User: How does a small protein grip a surface where greasy side chains sit beside exposed backbone and charged groups? My target is the bacterial enamine deaminase RidA, and my binder is a 63-residue minibinder.

Target sequence: MSNFRTVVPEAMKTNYDVFHFAPATVIDNRVYASGQIGIGPDGKSPENLDEQFTLAFESVGLVLKEADATFDDIVEMTTFHIGLGSHIQEFISVKDRYVKEPYPAWTAVGTTELAIPGAVVEIKVIAHI

Starting binder: RDLYVLDEDGRRYDFSLDDFDDRGLLEVEIDGFFVYIYYDPDKDEAIAYLLNFDTDKFRAYLE

Folding the sequences together gives this model.
Amino acid sequence: MSNFRTVVPEAMKTNYDVFHFAPATVIDNRVYASGQIGIGPDGKSPENLDEQFTLAFESVGLVLKEADATFDDIVEMTTFHIGLGSHIQEFISVKDRYVKEPYPAWTAVGTTELAIPGAVVEIKVIAHI
Amino acid sequence: RDLYVLDEDGRRYDFSLDDFDDRGLLEVEIDGFFVYIYYDPDKDEAIAYLLNFDTDKFRAYLE
Repeated sequence: MSNFRTVVPEAMKTNYDVFHFAPATVIDNRVYASGQIGIGPDGKSPENLDEQFTLAFESVGLVLKEADATFDDIVEMTTFHIGLGSHIQEFISVKDRYVKEPYPAWTAVGTTELAIPGAVVEIKVIAHI
Repeated sequence: RDLYVLDEDGRRYDFSLDDFDDRGLLEVEIDGFFVYIYYDPDKDEAIAYLLNFDTDKFRAYLE
């Protein structure tokens, strides 16, 4: 059967226990993270995009930290956007605060909806530790 | 059967189990918070939570 370990930050136990997915899995030093969205302490995605995108990256950071990884370990990033053309500049501004040289591979695509009301980005990463 | 949620000030919000989806989930806004309520029929238990936050601001009860 599979020989991966699951990575579940304390704040994300309901991902595993209720929604039946792992925030990340790790096998052979590769971290496969589930997509993360920007959710504030009120359970909502903020309308302010700098704030929402920052929260999304902070959630990625939380998952990576639980896997003993950092943003510098990211080798591939896939992002899903509602309103990609309208929001991409704000997203890049925030992304550049977290993701530095050498830059990972990146694919950005538009989508029609995400799981939480108000969310306009989901960030999925693969890291090598 | 009925379910209620108390906030941290003791304010009560009532819900019917008929409002929950096939997964046992109900998504509601309570006092400006977006709250998930999960009912586990096997354990006859309910929890209230905010996605990705460990908080006890809301507690669910069965009557």

Reply: It has to cover the nonpolar parts without burying polar groups that lack a partner. Here the target presents V18 and F19 on a helix, I116 and P117 on a loop, and another loop running from I39 to K44. All structures and binding outcomes here are computed predictions, with no measurement behind them. Each candidate is compared with the parent sequence, meaning the best design so far.

User: Binder F34, on strand 4, pairs its backbone with target D42 and lies against G43, K44 and P117. Binder loop residue N52 hydrogen-bonds to target N15. Is F34->Y/N52->A worth it?

Reply: Probably not; binding is predicted to fall. No reliable bound arrangement emerges, so the starting binder stays. Alanine cannot make the side-chain hydrogen bond to N15, which may matter, but the replacements are not separated here.

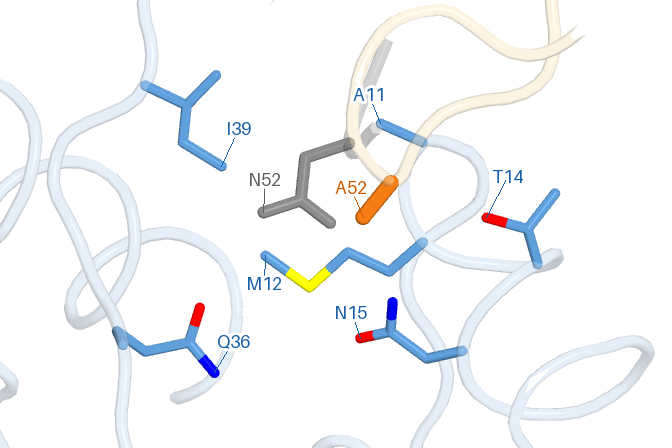
N52->A overlaid on the parent's pose, with the old side chain gray, the new one orange, and target residues including M12, N15 and I39 blue. Here and below, any dashes link polar atoms that lie close in one sampled model; the text goes by what most predictions agree on, which may be fewer bonds.

User: Binder loop residue F53 rests on target I39, G40 and P41. Quick sanity check on F34->Y/F53->R: gain, loss, or wash?

Reply: A predicted gain, and this becomes the parent sequence. Y34 keeps the backbone pairing with D42. R53 hydrogen-bonds to the backbone of target I39 and G40, and its own backbone bonds to that of A11. These polar contacts may explain the gain, though neither replacement earns credit alone. Since Y34 is accommodated here, N52->A looks the likelier cause of the previous loss.

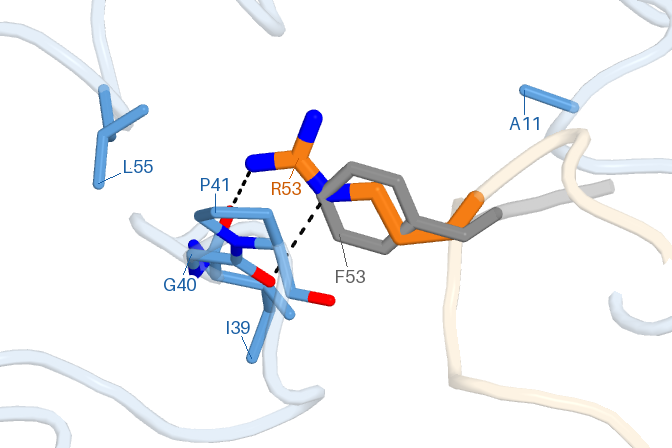
F53->R beside target A11, I39, G40 and P41.

User: Given those backbone bonds from binder R53, does R53->K reduce binding?

Reply: No, predicted binding increases, and K53 is carried forward. Lysine keeps the bond to the I39 backbone and lies along I39 and G40, while binder N52 now touches I39 too. The slimmer side chain may fit this loop better, even with the bonds to A11 and G40 gone.

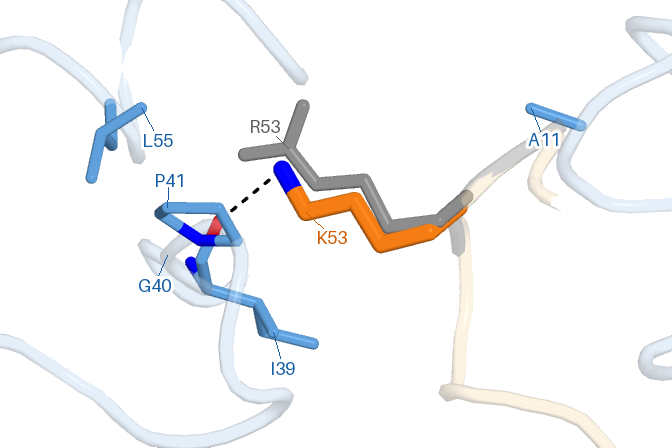
R53->K beside target I39, G40 and P41.

User: Binder E29, on strand 3, forms a salt bridge with target K44. Does the E29->W candidate lose affinity?

Reply: Yes, a great deal of predicted affinity is lost, and the binder has no dependable placement. Tryptophan removes the negative charge facing K44 and adds a bulky ring, either of which could be responsible. E29 stays.

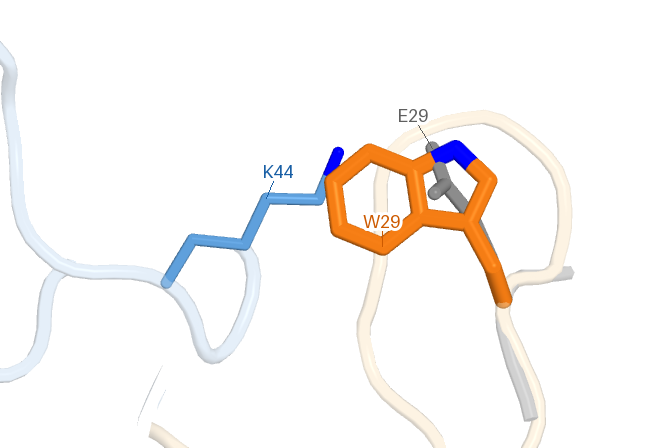
E29->W overlaid on the parent's pose, next to target K44.

User: Binder loop residue R23 only grazes target F19. Would you expect R23->K to destabilise the complex?

Reply: No, predicted stability stays about the same. K23 makes no lasting contact with the target, suggesting that this position is peripheral. The parent sequence keeps R23.

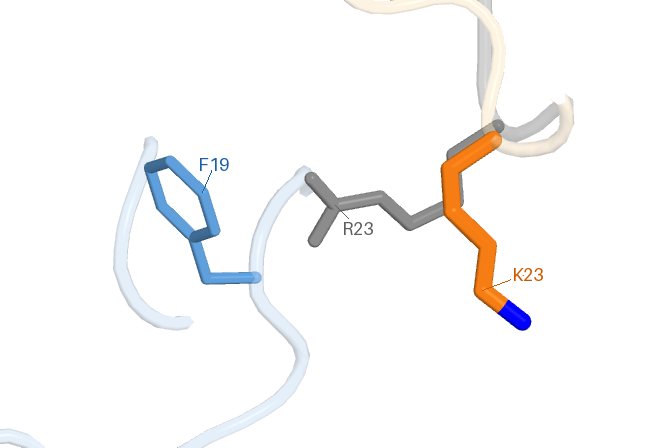
R23->K near target F19.

User: On binder strand 4, Y34 pairs with target D42 and covers G43, K44, I116 and P117, while Y36 meets F19 and I116. Can you tell me whether Y34->V/Y36->L improves or worsens binding?

Reply: It worsens predicted binding sharply, leaving no trustworthy model of the complex. The smaller aliphatic side chains probably cannot span the surface that the rings cover, although the blame cannot be divided between them. Both tyrosines stay.

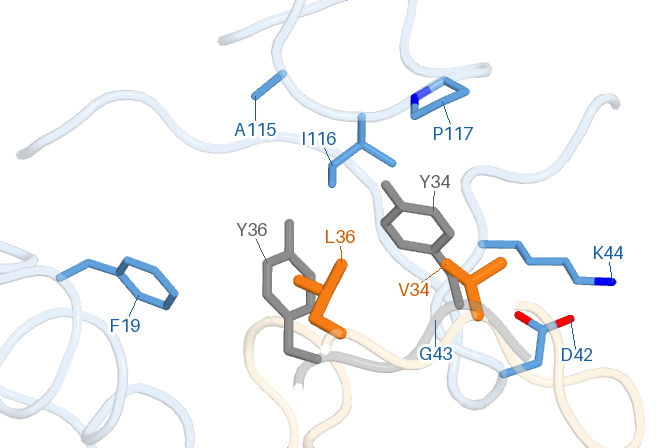
Y34->V/Y36->L with target F19, D42, K44, I116 and P117.

User: Binder Y36 touches target F19 and I116, and binder K53 bonds to the I39 backbone. I'm thinking about Y36->L/K53->Y. Worth it?

Reply: Probably not; binding is predicted to fall steeply, so neither is kept. L36 reaches F19 but loses I116. Y53 retains the backbone bond and adds contact with P41, yet binder N52 loses I39 and binder D54 sits near the like charge of target E10. Poorer packing and repulsion could both contribute.

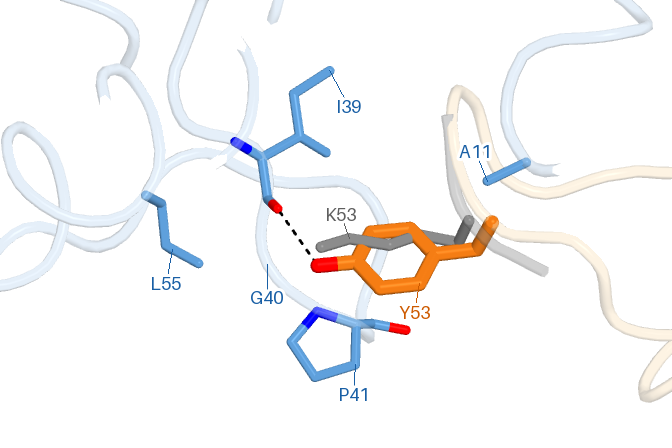
K53->Y from the paired candidate, beside target I39, G40 and P41.

User: Binder F33, on strand 4, leans on target D42. Is F33->Y a gain, loss, or wash?

Reply: A wash in the predictions. Y33 leans on D42 in turn, and binder E29 picks up some packing against K44. The ring seems to do the same job with or without a hydroxyl. F33 remains.

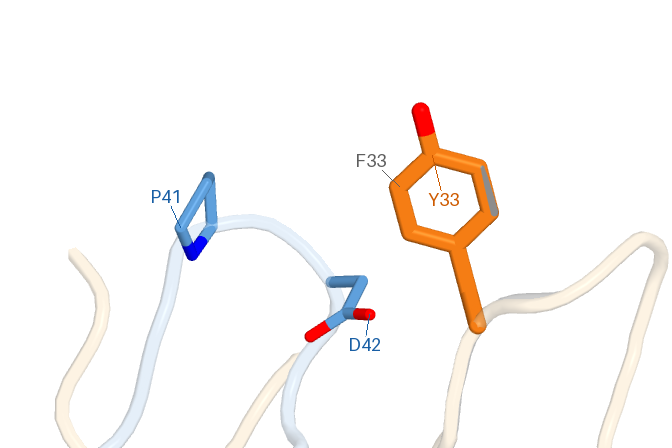
F33->Y beside target P41 and D42.

User: Binder Y49, on strand 5, sits against T14 in the target helix. Does Y49->Q reduce binding?

Reply: Yes, it reduces predicted binding. Q49 only brushes A11 and T14, and new contacts from binder L50 to target D42 and G43 do not compensate. A flexible polar side chain probably covers the helix less well than a ring. The parent sequence stands.

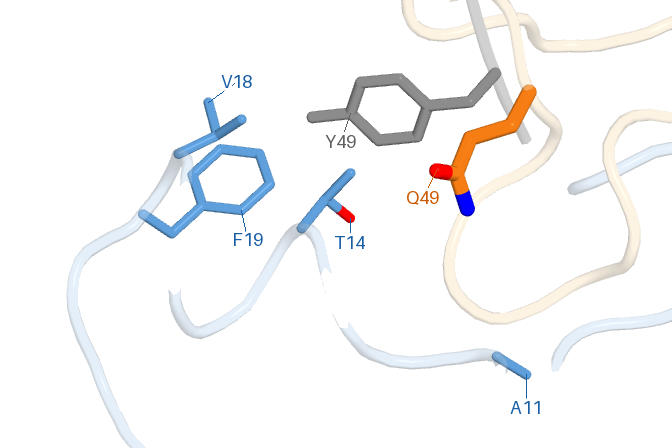
Y49->Q with target A11, T14, V18 and F19.

User: Binder loop residue D54 touches target A11. Does the D54->E candidate lose affinity?

Reply: No, predicted affinity is preserved. The longer E54 lies against E10 and A11 and hydrogen-bonds to the A11 backbone. Approaching the negatively charged E10 may cancel the benefit of those extra contacts. D54 is retained.

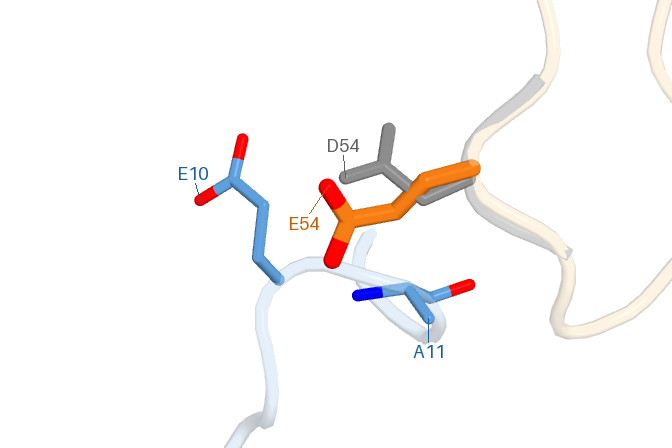
D54->E beside target E10 and A11.

User: Binder N52 nestles against target M12 and I39 while hydrogen-bonding to N15. Would you expect N52->Y to destabilise the complex?

Reply: Yes, strong destabilisation is predicted, with no convincing bound structure. Tyrosine is probably too large for this spot and cannot mimic the amide. Together with the earlier alanine candidate, that suggests a need for both compact size and hydrogen bonding. N52 stays.

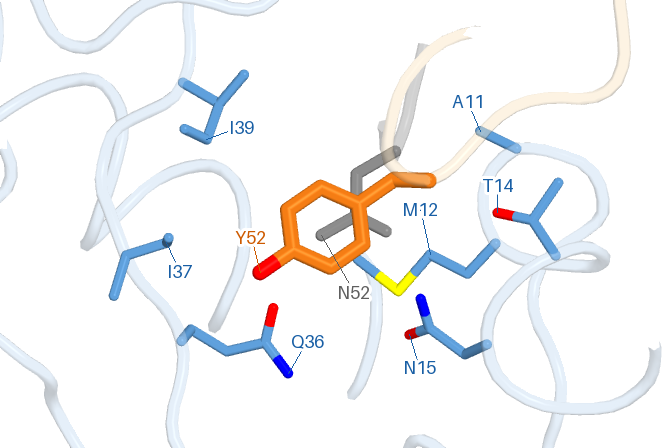
N52->Y among target M12, N15, Q36 and I39.

User: Binder R23 skims target F19, and binder loop residue G32 bonds through its backbone to target K44. Does R23->Q/G32->S improve or worsen binding?

Reply: Neither; the prediction looks neutral. Q23 has no persistent target contact, and S32 keeps the bond to K44, presumably because a backbone interaction can survive the addition of a small side chain. Neither replacement is adopted.

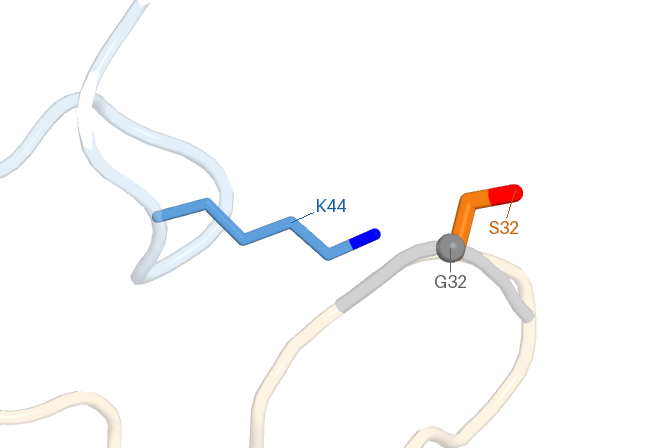
G32->S beside target K44.

User: Binder K53 lies along target I39 and G40, bonding to the I39 backbone. Is K53->Y worth it on its own?

Reply: Probably not; a large fall in binding is predicted, so K53 stays. Y53 again keeps the bond and reaches P41, while binder N52 loses I39 and binder D54 lies near target E10. The ring may shift the binder loop unfavorably, and the same charge pairing appears with F53 in the starting binder. This replacement could account for the loss with Y36->L/K53->Y, leaving the effect of Y36->L alone unknown.

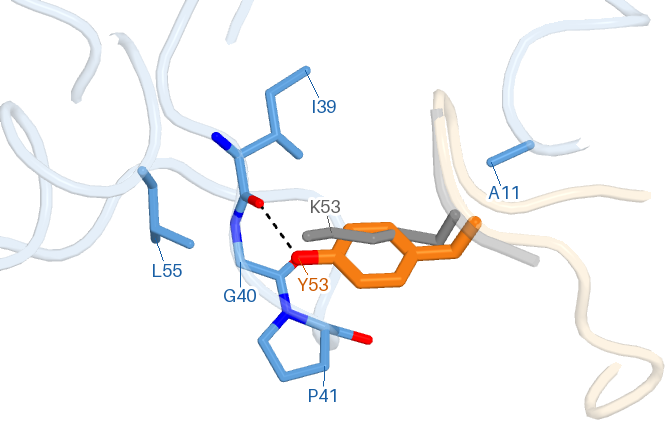
K53->Y alone, with target A11, I39, G40 and P41.

User: Back to binder D54, resting on target A11. Quick check on D54->S: gain, loss, or wash?

Reply: A predicted wash. S54 makes only glancing contact with E10 and A11. Aspartate, glutamate and serine fare alike, so this side chain appears to contribute little overall. The parent sequence is unchanged.

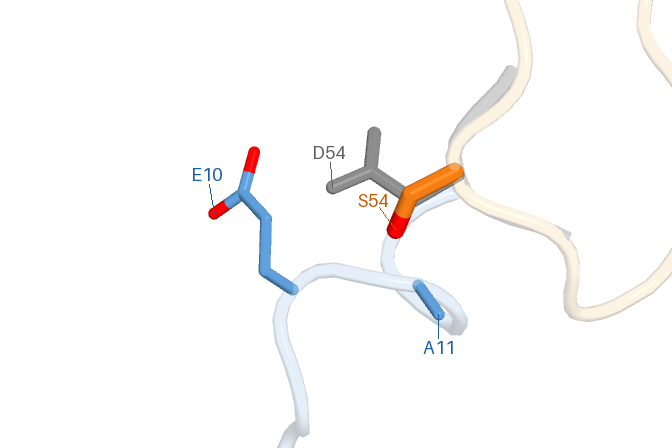
D54->S near target E10 and A11.

User: Binder loop residue L50 scarcely reaches target P41, D42 and G43. Does L50->E reduce binding?

Reply: Yes, predicted binding drops greatly, and no well-defined complex results. Leucine's faint contacts do not explain so large an effect. Glutamate might be repelled by D42, or leucine might support the binder's own fold. L50 is kept.

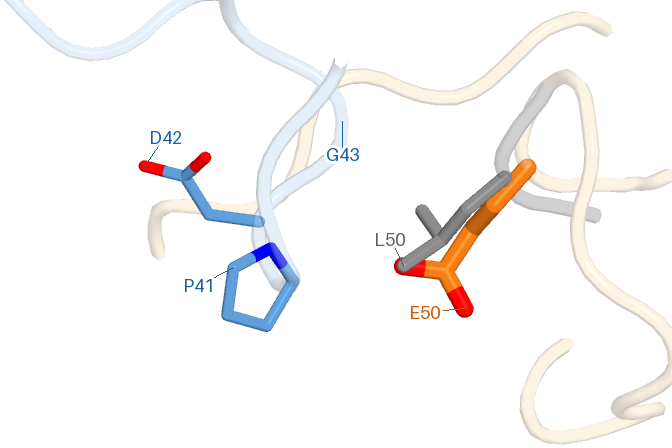
L50->E near target P41, D42 and G43.

User: With binder Y49 against target T14, does the Y49->S candidate lose affinity?

Reply: Yes, a loss of affinity is predicted. S49 hardly reaches T14, although binder L51 gains contact with target F19. As with glutamine, removing the ring probably leaves the helix poorly covered. Serine is not adopted.

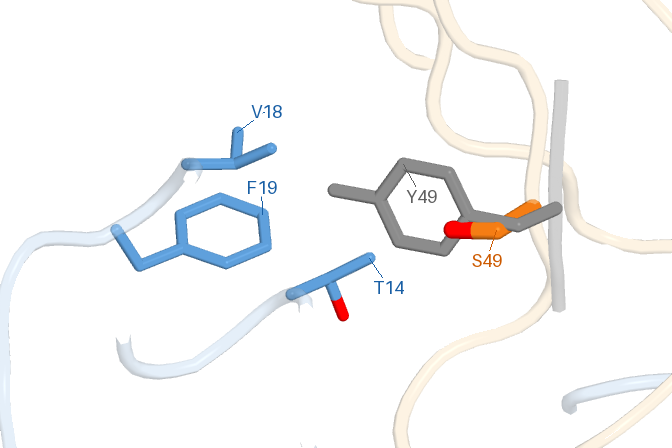
Y49->S facing target T14, V18 and F19.

User: Starting from that same contact between binder Y49 and target T14, would you expect Y49->F to destabilise the complex?

Reply: No, the complex is predicted to be stabilised, and F49 joins the parent sequence. It touches V18 and F19 as well as T14, and binder L51 gains F19, though binder Y36 loses I116. Without the hydroxyl, the ring probably settles more easily against the nonpolar face of the helix.

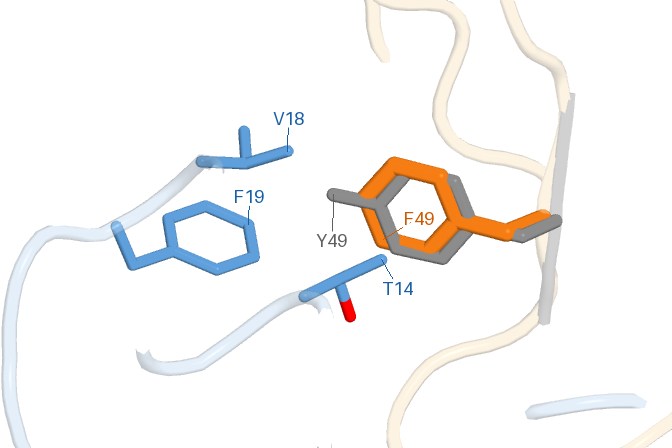
Y49->F facing target T14, V18 and F19.

User: Which design is best overall?

Reply: The one carrying F34->Y/Y49->F/F53->K. Its predicted binding is far better than the starting binder's, and its interface is modelled with confidence.

Final binder: RDLYVLDEDGRRYDFSLDDFDDRGLLEVEIDGFYVYIYYDPDKDEAIAFLLNKDTDKFRAYLE

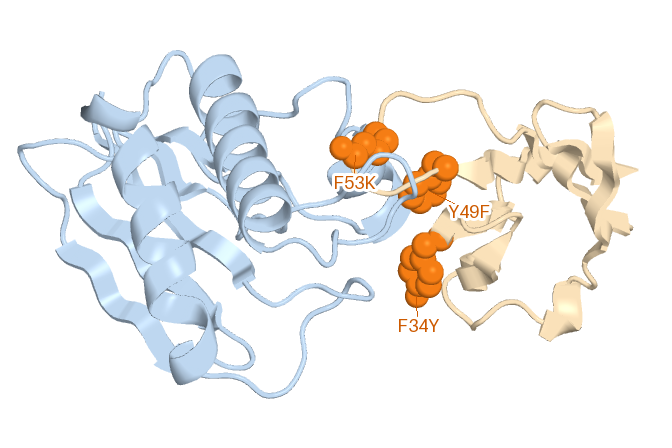
The whole final complex, with the target pale blue, the binder pale orange and the side chains that differ from the start as orange spheres.

User: What does this target want from a binder?

Reply: The predictions favor nonpolar cover for the target helix around T14, V18 and F19. Phenylalanine is the best of the residues tried at binder position 49, with binder L25, Y36, Y38 and L51 completing the patch. Binder Y34 pairs its backbone with target D42 and extends over I116 and P117, though an advantage over phenylalanine there is not established.

For the polar parts, they favor glutamate at binder position 29 opposite target K44, a compact asparagine at 52 bonding to target N15, and lysine at 53 reaching the backbone of target I39. Binder positions 23, 32, 33 and 54 tolerate the modest replacements tried.

They disfavor bulky aromatics at binder positions 29, 52 and 53, smaller polar residues at 49, glutamate at 50, and removing the rings at 34 and 36 together.